Mutating a minibinder against V-type H+-transporting ATPase subunit F

The target was V-type H+-transporting ATPase subunit F (ATPVF, ntpF).

Target sequence: MRIVAIGSRVFTTSFQLGGVEGLKVDISLEALTEINKLIEKNDVGLILLSDDIAKDIQKKLIEIRAKTPIPLIFELPTPGSKKKKIDYRALFNQSLGV

Starting binder: DFKKLIKKAKKLAKKIIKEGSSEEGKWLAAYMALGRILKEIFENTDDPEERREMVIEIIEEIIDILEN

Modelled complex:
């Protein structure tokens, strides 16, 4: 299964150097469009989403996680982000309960 | 196995900190290393639950190193 990173050029290029596919987006709506396309293809296991893009589509991400257990969607901090303690286990356990 | 991959991930994360000389360079190296480790997890693990646990663990470790 594929792993796809969605975010700015720096974010995606960094993952591409590690061998992970990158999809550059400029705004959160583009990211949402790409996420839905990846879900329909059913060959993606993990989406890595930059937190500056993710913050504006949180309600949609919650809905997606509740309906679609695969791909896993992880939000990652970016340089200059305020530190946030993200409890990934709590988020995923919450979604799996649906 | 899961314990071996996590140990390898921690070792790589510490190496990234030593190789990064600037804040931007640390983030670049961290994202690159995370990508390599995540690919290795998916290549060595087929179980969805095991994959999820390994991904959570490595992401948390990498972020913790970057933020501290």
């Amino acid at each position: 299964m594929r792993i796809v990173a969605i975010g700015s050029r720096v974010f995606t290029t960094s993952f591409q150097l590690g061998g992970v596919e990158g999809l550059k987006v400029d705004i959160s709506l583009e990211a949402l469009t790409e996420i839905n396309k990846l879900i329909e293809k059913n060959d993606v296991g993990l989406i890595l989403l930059s937190d500056d893009i993710a913050k504006d589509i949180q309600k949609k991400l919650i809905e997606i996680r509740a309906k679609t257990p695969i791909p896993l969607i992880f939000e990652l901090p970016t340089p200059g982000s305020k530190k946030k303690k993200i409890d990934y286990r709590a988020l995923f356990n919450q979604s799996l309960g649906v | 196995d899961f314990k071996k991959l996590i140990k390898k991930a921690k070792k790589l994360a510490k190496k990234i900190i030593k190789e990064g000389s600037s804040e931007e360079g640390k983030w670049l190296a961290a994202y690159m290393a995370l990508g390599r480790i995540l690919k290795e997890i998916f290549e060595n693990t087929d179980d969805p639950e095991e994959r999820r646990e390994m991904v959570i663990e490595i992401i948390e470790e990498i972020i913790d190193i970057l933020e501290n």

All structures and binding outcomes here were computed, not measured.

The first mutant, L34K, E53M, I56L and E67D, came out far behind the starting binder in the prediction. No reliable pose emerged. On the binder's second helix, L34 had rested against the target's F15 and L76, and on its third, E53 had formed a salt bridge with target R89. A lysine facing greasy residues and a lost charge pair may both have hurt.

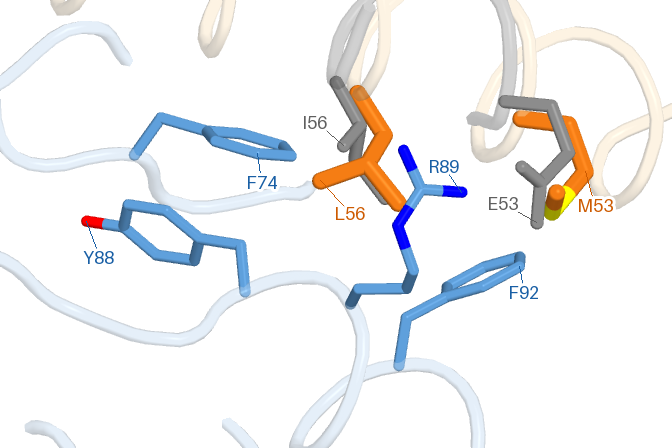
I56L and E53M near target F74, Y88, R89 and F92, with old side chains gray, new ones orange and target residues blue. Each close-up shows one of several predicted models, with close polar atoms joined by dashes; the description keeps to bonds found in a majority of the models.

With L34T, R36K, R52E and I59S, predicted affinity was lower. T34 no longer reached the target's L76, and S59, on helix 3, kept only F74 of its former partners F74, L76 and Y88. Small polar side chains probably covered this hydrophobic surface less well. E52 still lay against target L72 and F92 despite the reversed charge.

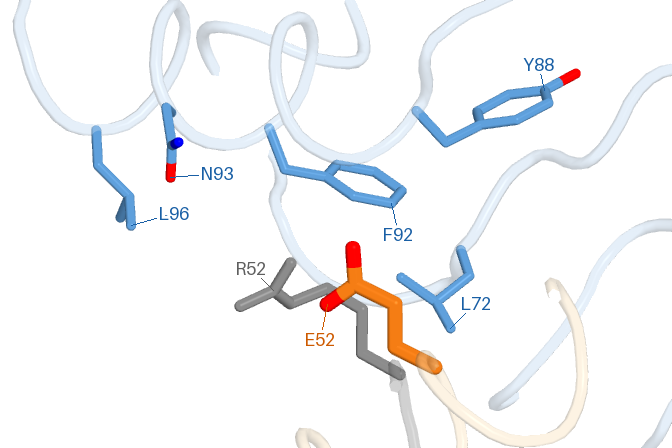
R52E beside target L72, F92 and N93.

L34G, K39R and I56E left predicted affinity about unchanged, and the starting binder remained the current lead. The pose shifted. G34 lost its contacts and E56 held only target F74, while R39, on helix 2, hydrogen-bonded to the backbone of target G19. That gain may have offset the losses; evidently neither L34 nor I56 was indispensable.

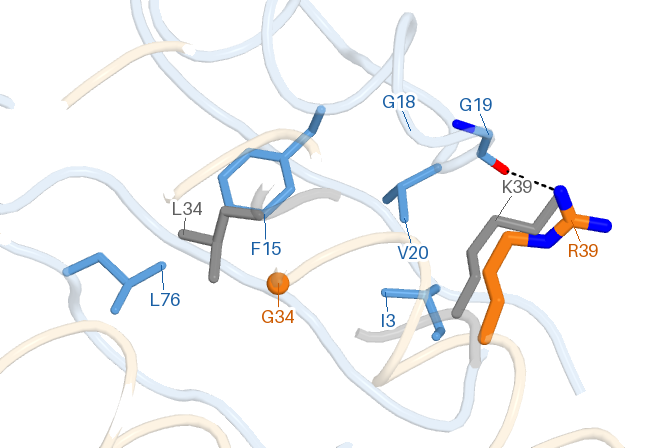
K39R and L34G with target F15, G19, V20 and L76.

F42Q, I56E and I59F together were expected to reduce affinity. In a shifted pose, F59 spread across the target's L48, F74, L76 and F92. But Q42, on helix 2, gave up target G45 and L46, E56 moved from the aromatic patch to L96, and binder E53 lost its salt bridge. The bigger side chain at 59 apparently could not compensate.

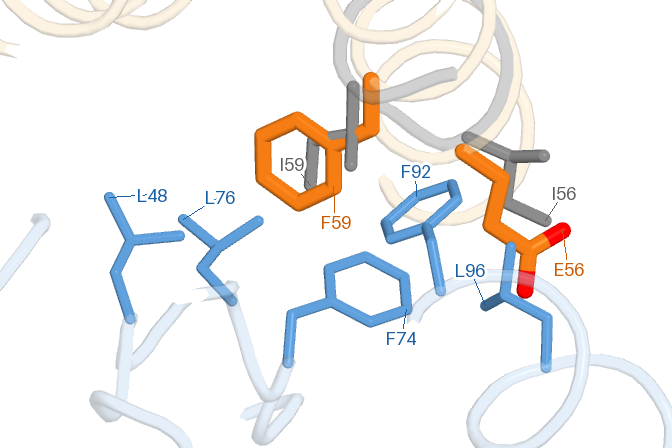
I59F and I56E near target F74, L76, F92 and L96, with the old binder laid onto the new pose.

The mutant carrying L28I, I63V and E67Q came out ahead in the prediction and became the current lead. I28, on helix 2, only grazed the target. Late in helix 3, V63 kept target P77 and Y88, and Q67 kept K83. These near-identical contacts did not explain the gain.

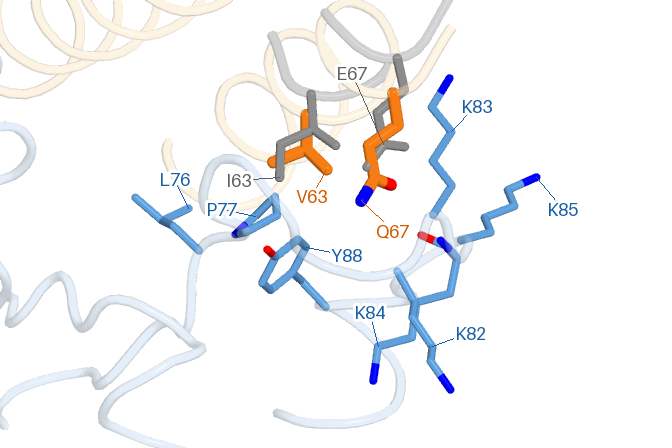
I63V and E67Q beside target P77, K83 and Y88.

For G35Q, L38K, R52S and E60I, predicted affinity was far lower. The binder adopted a different pose, with S52 now beside the target's P77 and T78. L38, on helix 2, had leaned on the target's strand residues L46 and L48. A charge there, or a glutamine in the close quarters of position 35, plausibly spoiled the original fit.

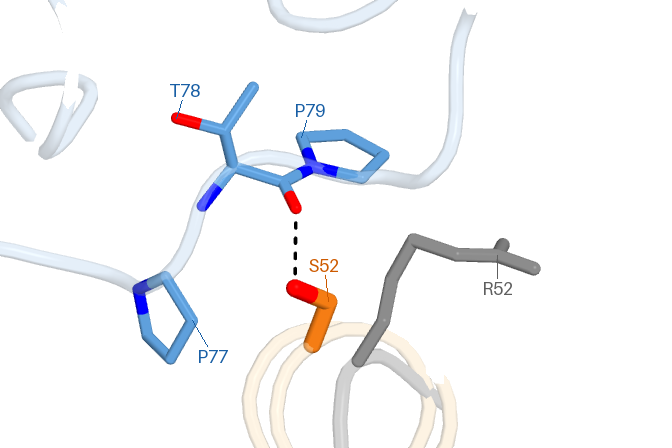
R52S near target P77, T78 and P79, with the old binder laid onto the new pose.

R52W, V55Q and I59L, all on helix 3, fell behind the current lead in the prediction. W52 added target R89 to its contacts, and L59 kept the same partners. Q55, however, lost target F74 and only brushed L46, suggesting that a polar amide suited this site less than valine.

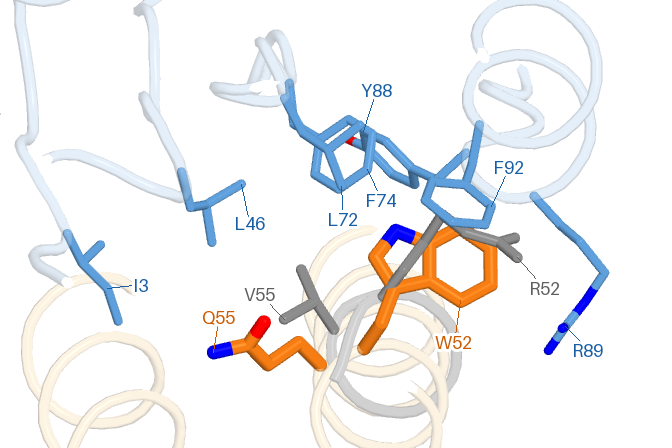
R52W and V55Q among target L46, L72, F74 and F92.

A9L, W27M, F42M and E57D were expected to enhance affinity greatly, and this mutant became the current lead. On helix 2, M27 kept the target's P77–P79 loop, which binder E23 and E24 now reached too, while M42 retained I3 and L46. D57 gained a salt bridge with target R89, and L9, on helix 1, made no contact. Flexible methionines may have helped the binder settle, but no mutation was tested alone.

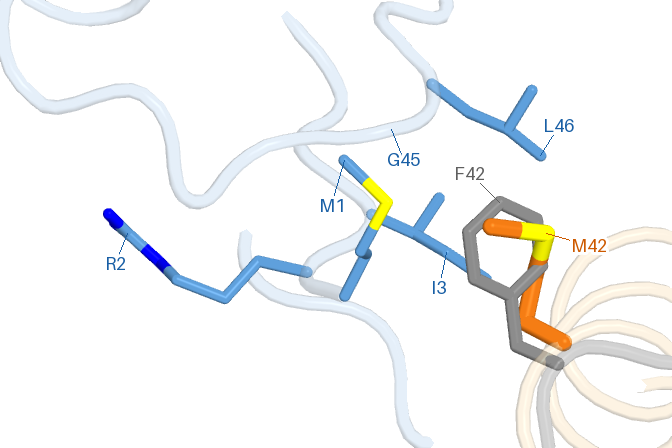
F42M against target M1, I3, G45 and L46.

Predicted affinity was lower with M27V, K39F, M42F and D57E. The short V27 held only P79 of the target loop, and E57 lost the salt bridge to R89. F39 stayed against target G19. F42 regained M1 and G45, so a broader contact there was not enough.

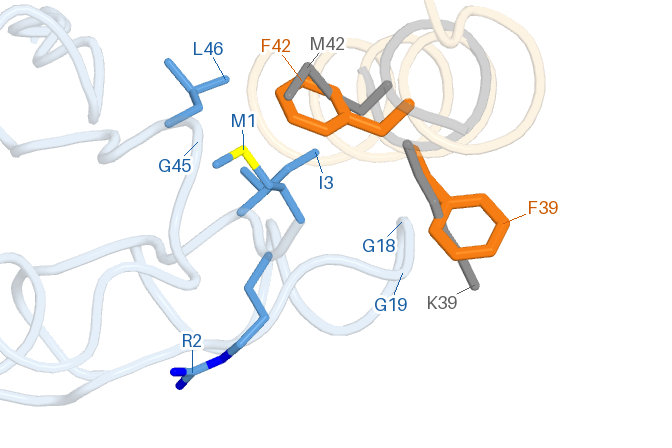
M42F and K39F near target M1, I3, G19 and L46.

I16K, E49L and E60D gave a higher predicted affinity and were carried forward as the current lead. Neither K16, on helix 1, nor L49, on helix 3, touched the target steadily, and D60 gave up a salt bridge with target R89. Binder E24 and M27 gained target V10, and M27 also F11, so the benefit may have been indirect.

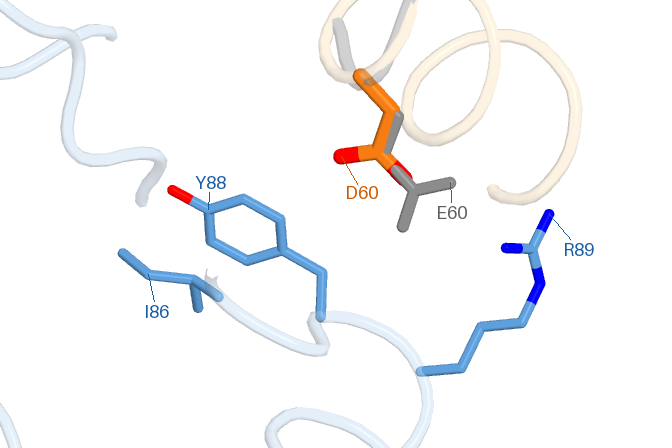
E60D beside target I86, Y88 and R89.

G35A, K39R and V55I came out level in the prediction and were not kept. A35 sat more fully against the target's F15, G18 and V20, R39 moved its backbone hydrogen bond from G19 to G18, and I55 kept L46 and F74. These conservative mutations seemed tolerated, though binder M27 lost target V10 and F11.

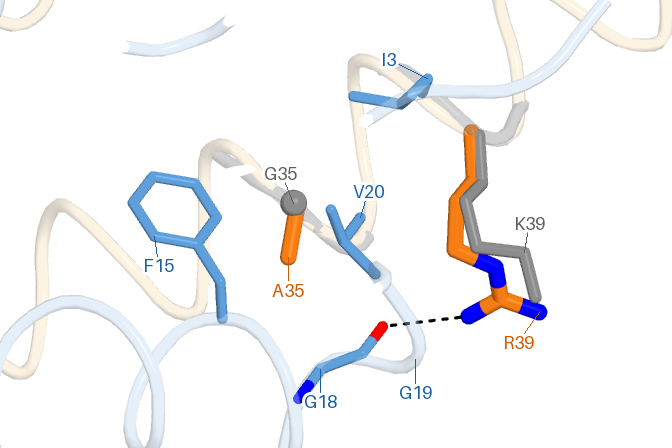
K39R and G35A with target F15, G18, G19 and V20.

E23N, Y31S and D60S were expected to reduce affinity sharply. Y31, on helix 2, had nestled among the target's F11, F15 and L76 and hydrogen-bonded to the P77 backbone. Serine reached only S14 and F15, probably leaving a hollow. N23 also let go of target P79 and G80.

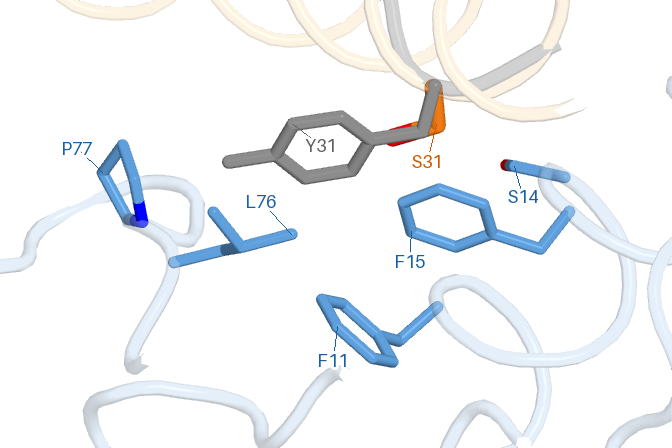
Y31S among target F11, F15, L76 and P77.

The M27L, Y31H and E53M mutant came out behind in the prediction. H31 preserved the hydrogen bond and its contacts with target F11 and F15, but missed L76. L27 lost target V10 and F11, and uncharged M53 could not pair with R89. Any of these losses could have contributed.

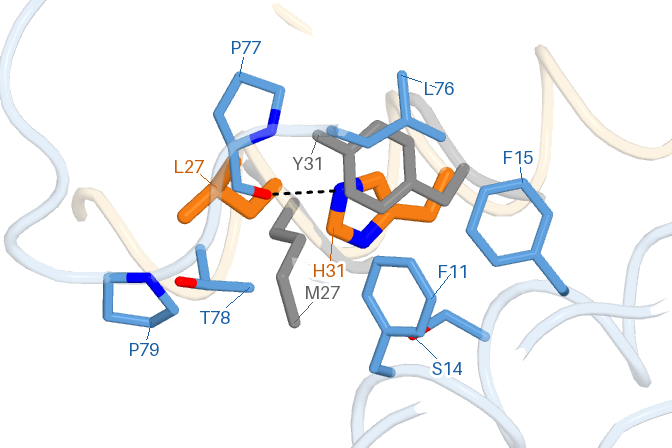
Y31H and M27L near target F11, F15, P77 and P79.

With E23M, M32L, K39M and R52H, predicted affinity was lower. Most side-chain packing survived, but hydrogen bonds did not: M23 lost the target's G80 backbone, M39 the G19 backbone, L32 its backbone link to S14, and H52 the bond to N93. Packing alone seemed a poor substitute.

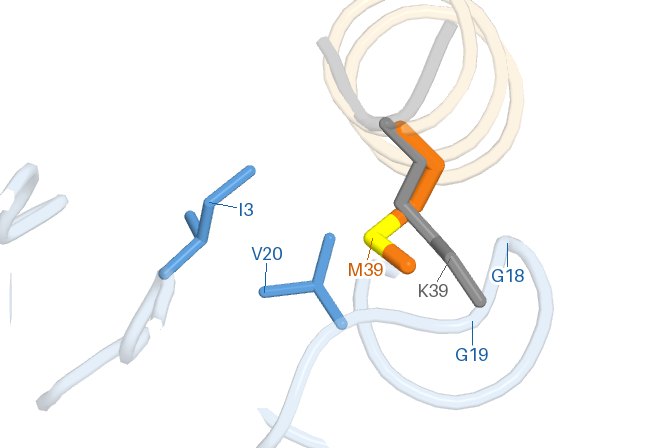
K39M beside target G18, G19 and V20.

R52K, E53Q and I56E also trailed the current lead in the prediction. K52 kept its charge but lost target F92 and N93, hinting that arginine's broad, hydrogen-bonding tip mattered. Q53 lost target R89, and E56 kept F74 but not Y88, R89 or F92.

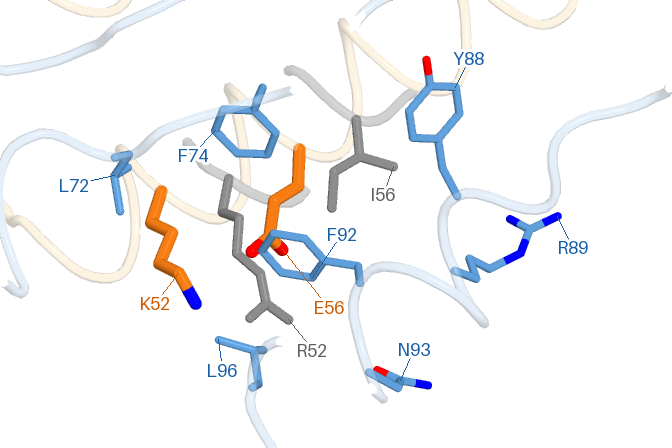
I56E and R52K near target L72, F74, Y88 and F92.

Predicted affinity was much lower for E24D, I56Y, I59L and L66V. Y56 touched only the target's R89, perhaps too bulky to fit among F74, Y88 and F92 as isoleucine had. The shorter D24 lost target V10, and V66 no longer grazed P77, although L59 gained L76.

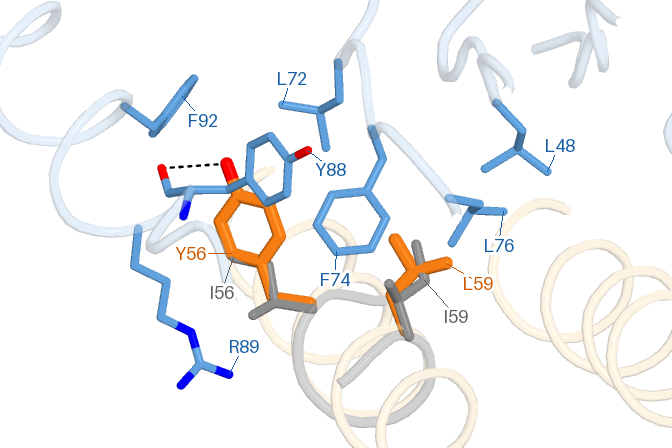
I56Y and I59L among target F74, L76, Y88 and F92.

E23D, L34P, E53A and N68Q came out far behind in the prediction. D23 lost the hydrogen bond to target G80, A53 lost R89, and terminal Q68 made no steady contact. P34 lost target F15, but since a mutant with glycine there had held level, proline's tendency to break helices was a likelier problem.

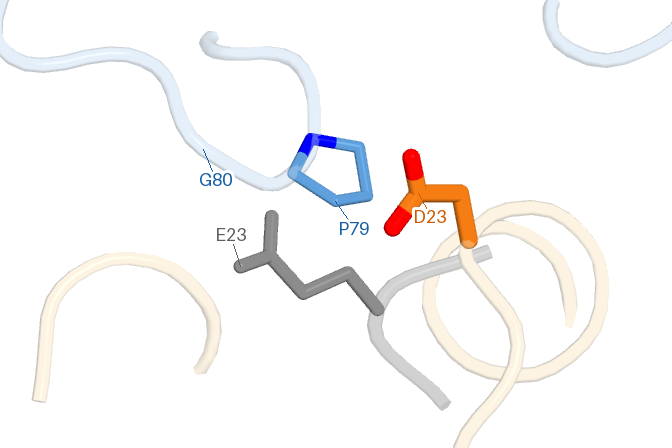
E23D beside target P79 and G80.

The best design overall was the lead reached with I16K, E49L and E60D, which also carried A9L, W27M, L28I, F42M, E57D, I63V and E67Q. Its predicted affinity was far higher than that of the starting binder.

Final binder: DFKKLIKKLKKLAKKKIKEGSSEEGKMIAAYMALGRILKEIMENTDDPLERREMVIDIIDEIVDILQN

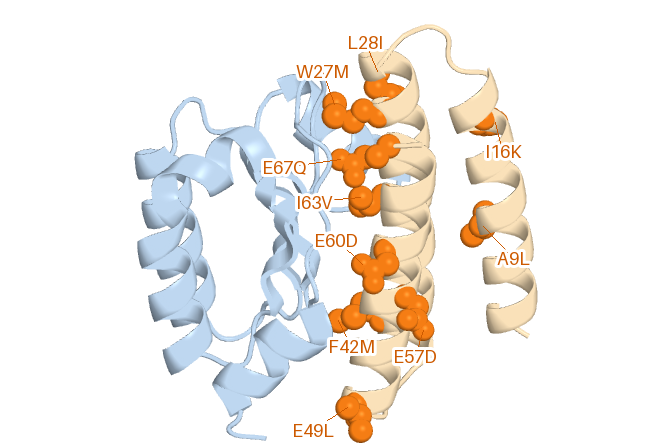
The final complex, with the target pale blue, the binder pale orange and side chains that differ from the start as orange spheres.

Mutations always came in groups, so preferences at single positions remained inferences. On binder helix 2, the predictions favored tyrosine at 31 against target F11, F15 and L76, methionine at 27 spanning V10 and P79, and hydrophobic side chains at 38 and 42 over the target's strands. Glutamate at 23 and lysine or arginine at 39 supplied hydrogen bonds to the target's backbone.

On helix 3, they favored branched hydrophobic side chains at 55, 56 and 59 around target F74, arginine at 52 against L72, F92 and N93, and acidic residues at 53 and 57 facing R89. They argued against shrinking Y31, neutralizing E53, placing lysine at 34 or 38 or proline at 34, and crowding position 56 with an aromatic ring.